The target is cytochrome C556 from Idiomarinaceae: MKKSLSVLFTAVALGLSTSAVADENAFNDGDKAVEYRQKALSVMQQNFAAMAEMVKGEVDYDAQVFANRANDFEKLAGIPWSGFAVEGAMPGDNSDALTAIWDNWEDFQERSNDLQQYASKLASAAESGSMDNIKPVFMDTAQTCKGCHDEYKD

The starting design is a 70-residue minibinder: MTDEEIDAAIERNKERAARAEARGDIFDLIMAVLRIADLYRERGIDIRGMPEEALSSEYFKFILDLLRKR

Predicted complex (target, then binder):
Amino acid sequence: MKKSLSVLFTAVALGLSTSAVADENAFNDGDKAVEYRQKALSVMQQNFAAMAEMVKGEVDYDAQVFANRANDFEKLAGIPWSGFAVEGAMPGDNSDALTAIWDNWEDFQERSNDLQQYASKLASAAESGSMDNIKPVFMDTAQTCKGCHDEYKD
Amino acid sequence: MTDEEIDAAIERNKERAARAEARGDIFDLIMAVLRIADLYRERGIDIRGMPEEALSSEYFKFILDLLRKR
């Protein structure tokens, strides 16, 4: 059934492996899109939790370590969302995401933009080296996480 | 939401918080506590008066302290 590949079957000796071609389709496969966003969200959540431990005082505050976690959190805050915008990426048994996301796509995108803005504010507050400056922005960021989770996560 | 629906959601999130605490999931614990605070606010209840038995006193106090600093 791979008639479209007749040009490629004689060109194996030409080049770079066809395995590179397989990797470029990650976002056109619903299961890979789910895996991508879950991994991105998990790493983002891990950075948030590390900051939370310092804010709560379970781990001693280290200004440089906190800033590193906040900067990584900011970078990650823009990454998961492409894993939702792929045909066939709606959840089956392998995801806790609610189908309401795709019924309310504009609101979901707005909340993801808000998260990115608060993540940036948190990274900026972290530069101060002051827990007093960090705490209110950390709480605002946490509220943004909660808002999306309340609406769109099972 | 009706008052009955709000109260049911509070109970669900108290159970969620207890499970998150038991497994050491500080992220989900924060999410659950913040949701409970919003649900009480919807009922017109000052969150400073929330009973601590649905949450660990450490995490309940932690969230309240952060909310007070806003």
């Amino acid at each position: 059934m791979k008639k479209s590949l007749s040009v490629l079957f004689t060109a194996v000796a030409l080049g770079l492996s066809t395995s590179a071609v397989a990797d470029e389709n990650a976002f056109n496969d619903g299961d890979k899109a789910v895996e991508y966003r879950q991994k991105a969200l998990s790493v983002m959540q891990q950075n948030f939790a590390a900051m939370a431990e310092m804010v709560k005082g379970e781990v001693d505050y280290d200004a440089q370590v906190f800033a590193n976690r906040a900067n990584d959190f900011e970078k990650l805050a823009g990454i998961p969302w492409s894993g939702f915008a792929v045909e066939g990426a709606m959840p089956g048994d392998n995801s806790d995401a609610l189908t309401a996301i795709w019924d309310n796509w504009e609101d979901f995108q707005e909340r993801s933009n808000d998260l990115q803005q608060y993540a940036s504010k948190l990274a900026s507050a972290a530069e101060s080296g002051s827990m007093d400056n960090i705490k209110p922005v950390f709480m605002d960021t946490a509220q943004t996480c909660k808002g999306c989770h309340d609406e769109y996560k099972d | 939401m009706t008052d009955e629906e709000i109260d049911a959601a509070i109970e669900r999130n108290k159970e969620r918080a207890a499970r998150a605490e038991a497994r050491g999931d500080i992220f989900d614990l924060i999410m659950a506590v913040l949701r409970i605070a919003d649900l009480y606010r919807e009922r017109g209840i000052d969150i400073r008066g929330m009973p601590e038995e649905a949450l660990s006193s450490e995490y309940f106090k932690f969230i309240l302290d952060l909310l007070r600093k806003r």

The target site is mostly helical. It combines nonpolar residues such as Phe48, Ala52, Val55 and Met139 with charged ones such as Lys56, Lys146 and Asp150, and the binder meets it mainly through its second and third helices. All structures and effects on binding here are computed, not measured. Each step is made on the best design so far and compared with it.

The binder's Leu67, in helix 3, rests against target Met139. Is Leu67Arg likely to harm binding?

Prediction: No, it is likely beneficial, and the mutation is kept. Arg67 still touches Met139. Its long stem may preserve the packing while its charged tip suits the solvent, though no new contact explains the gain.

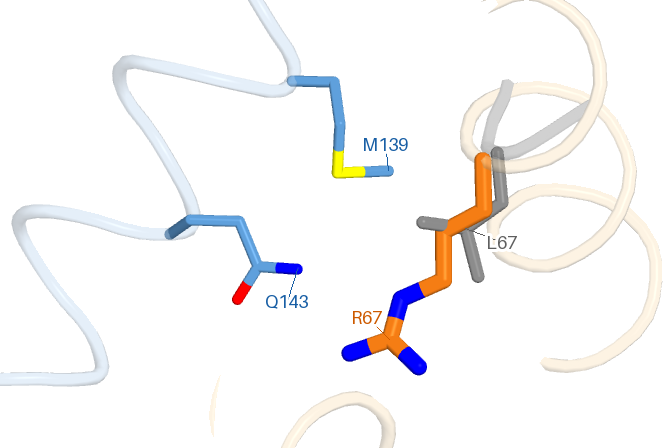
Leu67Arg beside target Met139 and Gln143, with the old side chain gray, the new one orange and target residues blue. The close-ups each come from a single predicted structure, whose polar contacts are dashed; some don't hold up in repeat predictions, and the text doesn't count them.

Binder loop residue Leu55 has no lasting target contact, while Tyr59 in helix 3 lies against target Lys56. Weaker or stronger with Leu55Pro and Tyr59Trp?

Prediction: Stronger, and both carry forward. Trp59 spans target Ala52, Lys56 and Glu58, while Pro55 makes no contact. The binder's own Glu58 loses both its salt bridge to Lys56 and a like-charge approach to the target's Glu58. A broader ring or a stiffer loop could help; this step cannot separate them.

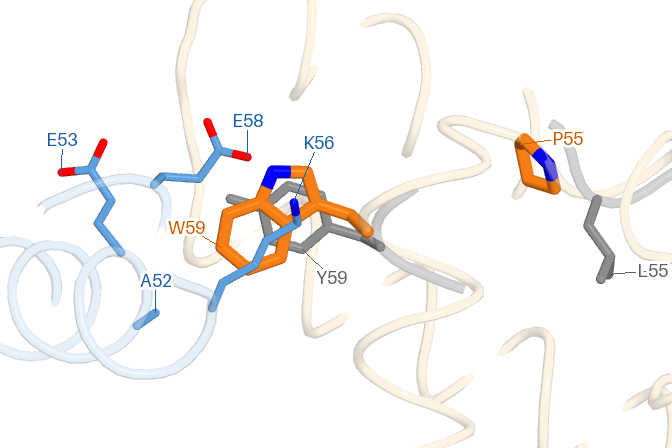
Leu55Pro and Tyr59Trp, with target Ala52, Glu53, Lys56 and Glu58.

Phe62, in binder helix 3, packs against target Val55 and Lys56. What is the binding outcome of Phe62Gln?

Prediction: A large reduction. No reliable bound arrangement emerges. A polar amide probably cannot replace the ring that covers valine and the hydrocarbon stem of lysine.

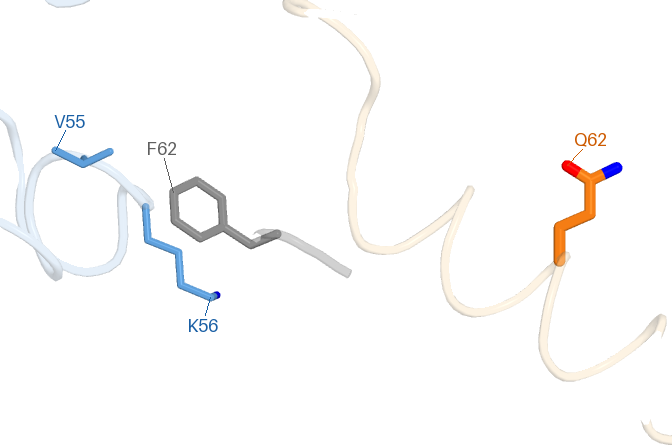
Phe62Gln, with target Val55 and Lys56.

Along that helix from Phe62, the binder's Leu66 touches target Lys135 and Met139. How do Phe62Glu and Leu66Ser together affect the bound state?

Prediction: It is greatly destabilised. The binder docks differently, and neither new residue holds a target contact. Losing two hydrophobic side chains is the likely cause, with the share of each unknown.

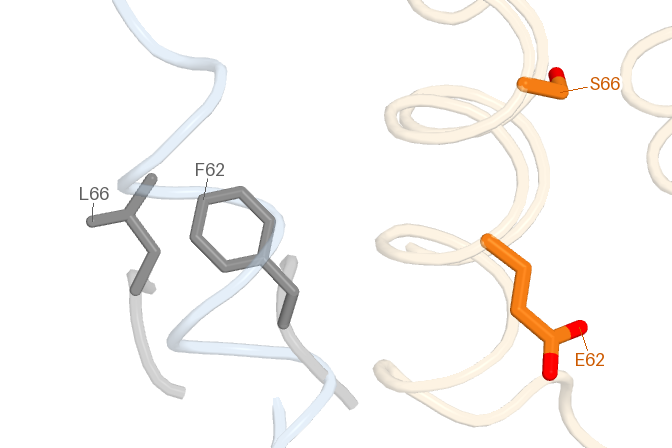
Close-up of Phe62Glu and Leu66Ser in the binder.

Say we introduce Val33Ile in binder helix 2, where valine makes no steady target contact. Gain, loss or no real change?

Prediction: Gain, and Ile33 is retained. It does not engage the target either, so contacts leave the result unexplained. The extra carbon might improve packing within the binder.

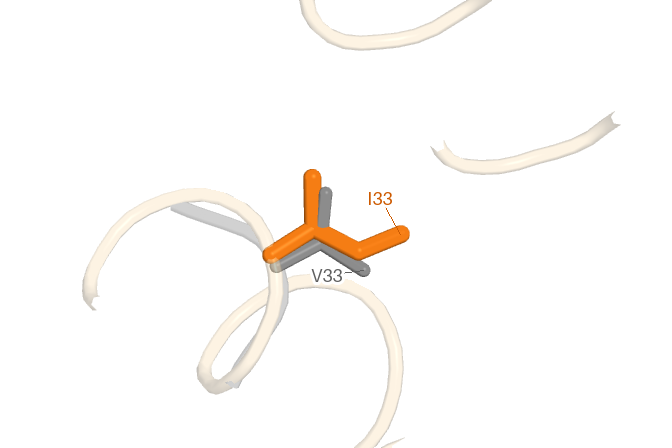
Close-up of Val33Ile in the binder.

Asp65, in binder helix 3, has no stable contact with the target. Is Asp65Glu likely to be harmful?

Prediction: No, it is likely neutral, and Asp65 stays. Glutamate keeps the same charge and also finds no partner on the target.

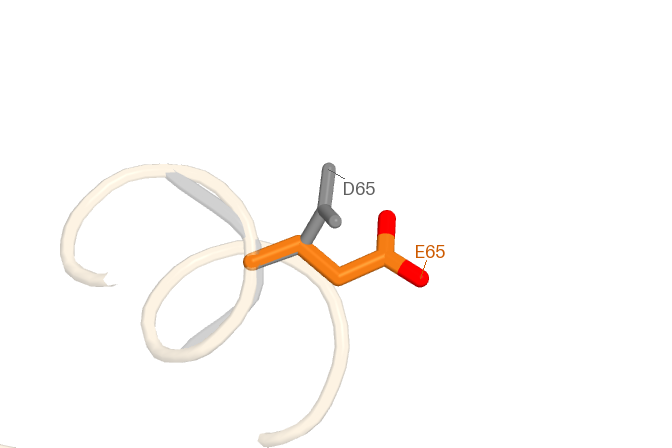
Close-up of Asp65Glu in the binder.

Pro51 sits in a binder loop without a regular target partner. Is binding weaker or stronger with Pro51Leu?

Prediction: Much weaker. Leu51 reaches target Met139 and binder Glu21 gains a salt bridge to target Lys56, but the binder shifts and its Trp59 leaves target Ala52. Proline's rigidity may have held the loop in a useful shape.

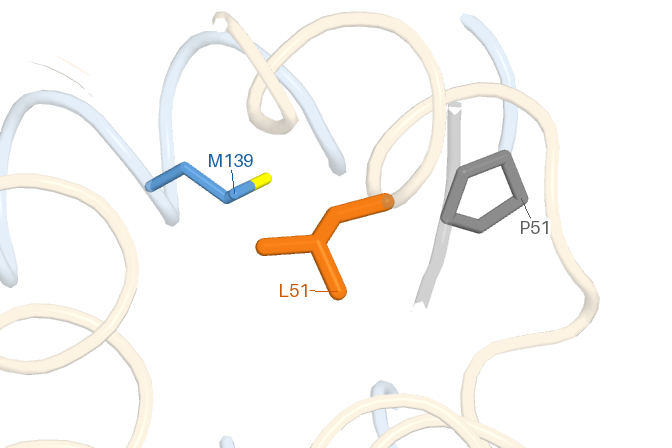
Pro51Leu, with target Met139.

What happens to binding with Leu66Met, which replaces the binder leucine lying against target Lys135 and Met139?

Prediction: A reduction. Met66 keeps both partners and adds target Val55, so the contacts do not account for the decline. Leucine's branched shape may fit better than a flexible chain.

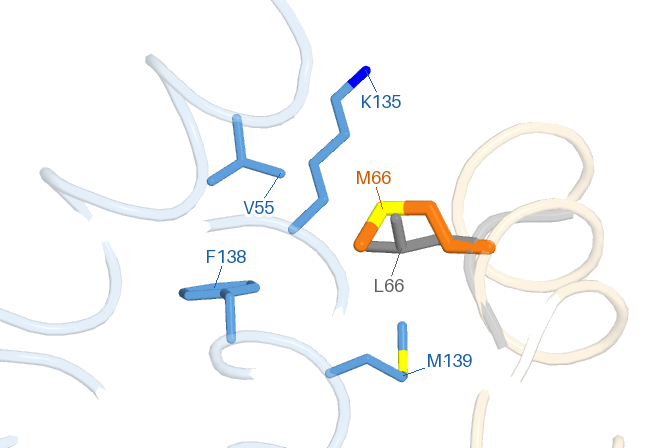
Leu66Met, with target Val55, Lys135, Phe138 and Met139.

Leu34, in binder helix 2, meets target Ala142, Gln143 and Lys146, while Trp59 covers target Ala52, Lys56 and Glu58. How would you characterise the impact of Leu34Thr with Trp59Tyr?

Prediction: The bound state is severely destabilised, with no dependable placement of the binder. Both mutations shrink nonpolar surface, and threonine is less suited to a helix, so either could contribute.

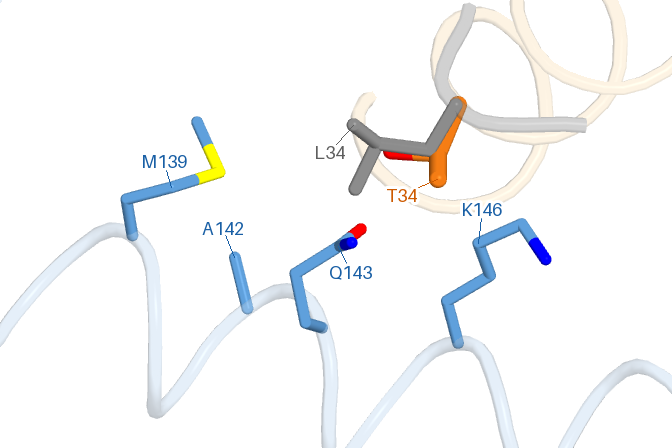
Leu34Thr, with target Met139, Ala142, Gln143 and Lys146.

Neither loop residue Met50 nor helix residue Asp65 of the binder steadily touches the target. Do Met50Leu and Asp65Glu bring gain, loss or no real change?

Prediction: No real change, and neither is adopted. Both conservative replacements stay off the interface. Binder Arg70 loses its hydrogen bond to the backbone of target Pro136, apparently at little cost.

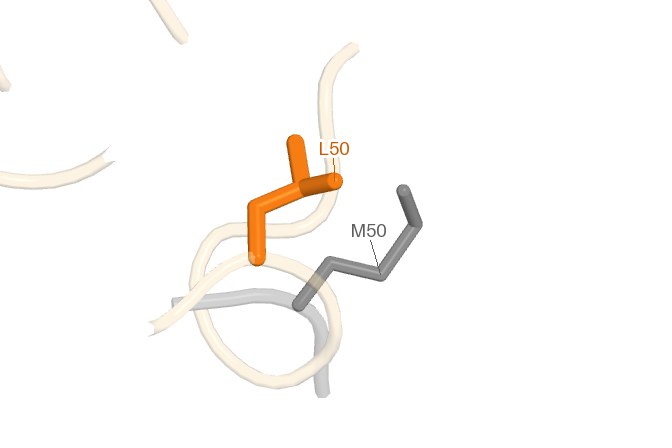
Close-up of Met50Leu in the binder.

Is Leu66Asn likely to hurt binding, at the binder position that meets target Lys135 and Met139?

Prediction: Yes, it is likely harmful. Asn66 retains both contacts, but binder Arg67 leaves Met139 and Arg70 leaves target Pro136. A new salt bridge from binder Arg68 to target Asp140 does not make up the difference. The amide probably matches this surface less well than leucine.

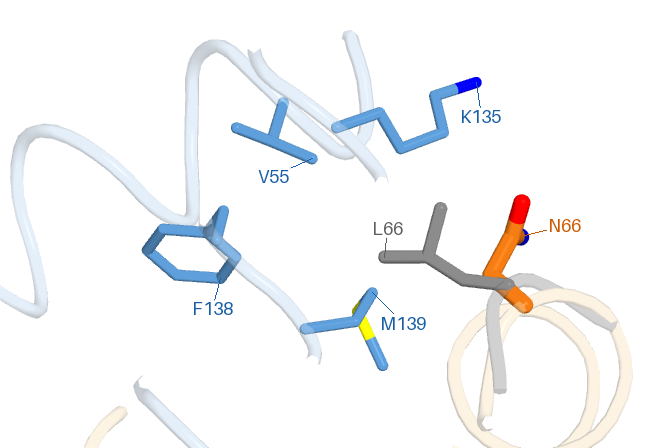
Leu66Asn, with target Val55, Lys135, Phe138 and Met139.

Ile30, in binder helix 2, only grazes target Phe48, Ala52 and Ala142. Weaker or stronger with Ile30Val?

Prediction: Far weaker. Val30 settles against Phe48 and the binder moves on the target. Despite its light contacts, isoleucine may fill space that sets how the helices meet.

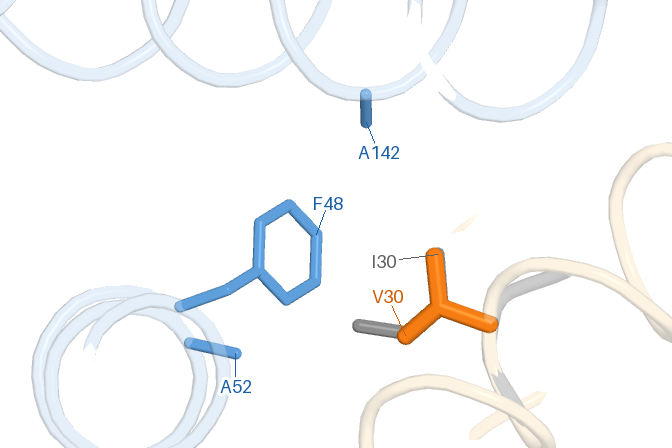
Ile30Val, with target Phe48, Ala52 and Ala142.

What is the outcome of Phe62Trp, which changes the binder ring resting on target Val55 and Lys56?

Prediction: A large reduction in binding. Trp62 touches the same residues, but the binder is displaced and its Trp59 loses target Ala52 and Glu58. Taken with the polar replacements, this suggests the spot needs a nonpolar group of about phenylalanine's size.

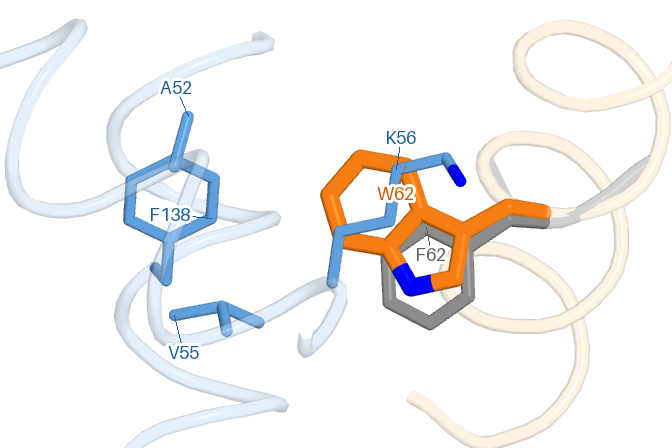
Phe62Trp, with target Ala52, Val55, Lys56 and Phe138.

How does the bound state respond to Leu66Val, at the binder's contact with target Lys135 and Met139?

Prediction: It is strongly destabilised. Val66 reaches only Met139, and binder Arg67 loses its contact there. Valine is shorter and less helix-friendly. Together with methionine and asparagine, it suggests that shape matters here as well as hydrophobicity.

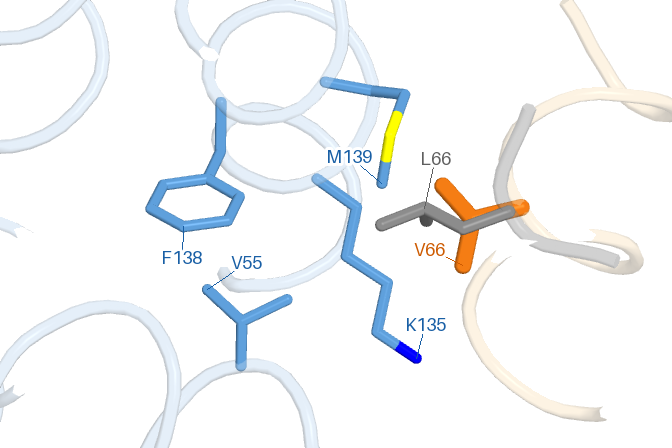
Leu66Val, with target Val55, Lys135, Phe138 and Met139.

Say we make Trp59Tyr alone, where the binder's tryptophan spans target Ala52, Lys56 and Glu58. Gain, loss or no real change?

Prediction: Loss. Tyr59 hydrogen-bonds to target Glu58 but misses Ala52, so broad ring coverage seems worth more than that bond. This supports a role for Trp59 in its earlier gain alongside Pro55. It also implies that Leu34Thr added to the heavier loss when paired with Trp59Tyr.

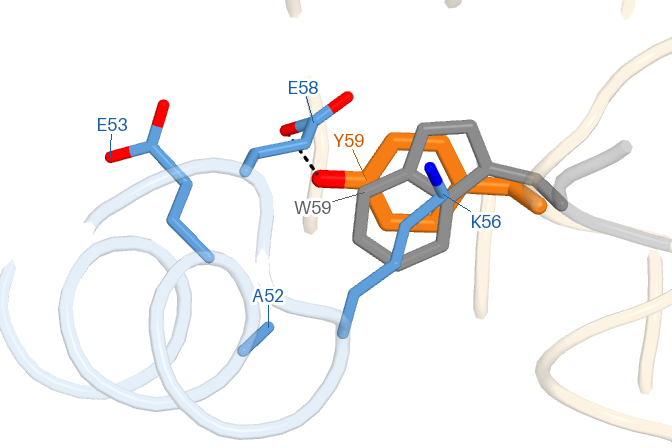
Trp59Tyr, with target Ala52, Glu53, Lys56 and Glu58.

Phe27, in binder helix 2, nestles among target Gln45, Phe48, Cys145 and His149. Is Phe27Met likely to harm binding?

Prediction: Yes, severely. Met27 keeps only Gln45 and Phe48, although binder Met31 picks up His149. A flat ring probably bridges these two target helices better than a slender chain.

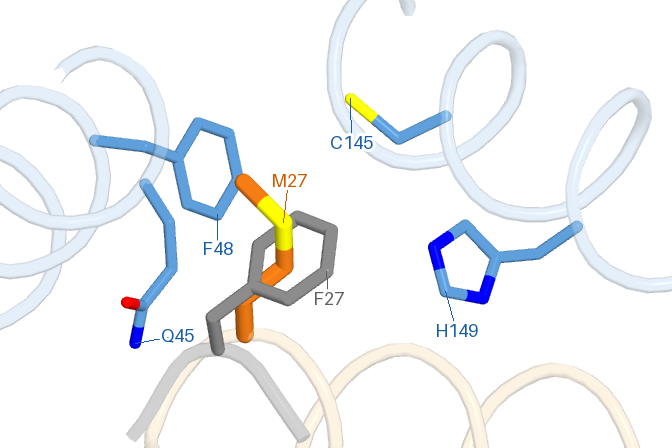
Phe27Met, with target Gln45, Phe48, Cys145 and His149.

The best design overall carries Val33Ile, Leu55Pro, Tyr59Trp and Leu67Arg, and is predicted to bind far better than the start, with a confidently modelled interface: MTDEEIDAAIERNKERAARAEARGDIFDLIMAILRIADLYRERGIDIRGMPEEAPSSEWFKFILDLRRKR

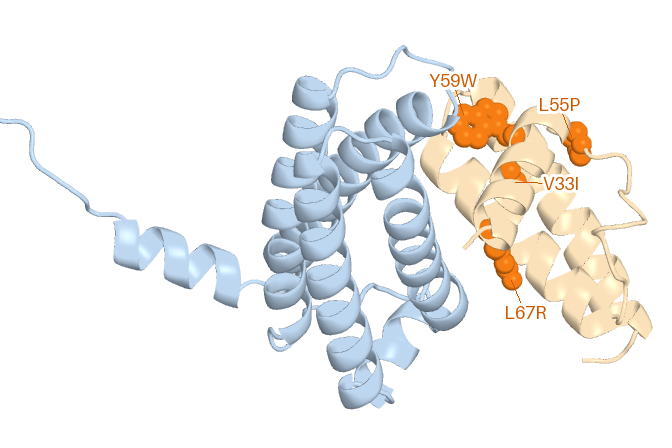
The final complex, with the target pale blue, the binder pale orange and side chains that differ from the start as orange spheres.

The predictions favor closely fitted nonpolar side chains on two binder helices. Helix 2 needs an aromatic Phe27 between target Phe48 and His149, the full bulk of Ile30, and probably Leu34 against target Ala142. Helix 3 does best with a broad Trp59 over target Ala52 and Lys56, Phe62 against target Val55, and Leu66 against target Lys135 and Met139. Arg67 suits the edge of this patch, and Pro51 and Ile33 are favored without steady target contacts.

Modelled salt bridges join binder Arg35, Asp38 and Arg70 to target Asp150, Lys146 and Asp140, respectively, though no step tests them directly. The predictions argue against shrinking the main packing residues, making them polar, enlarging Phe62, or giving up a snug fit for an extra contact.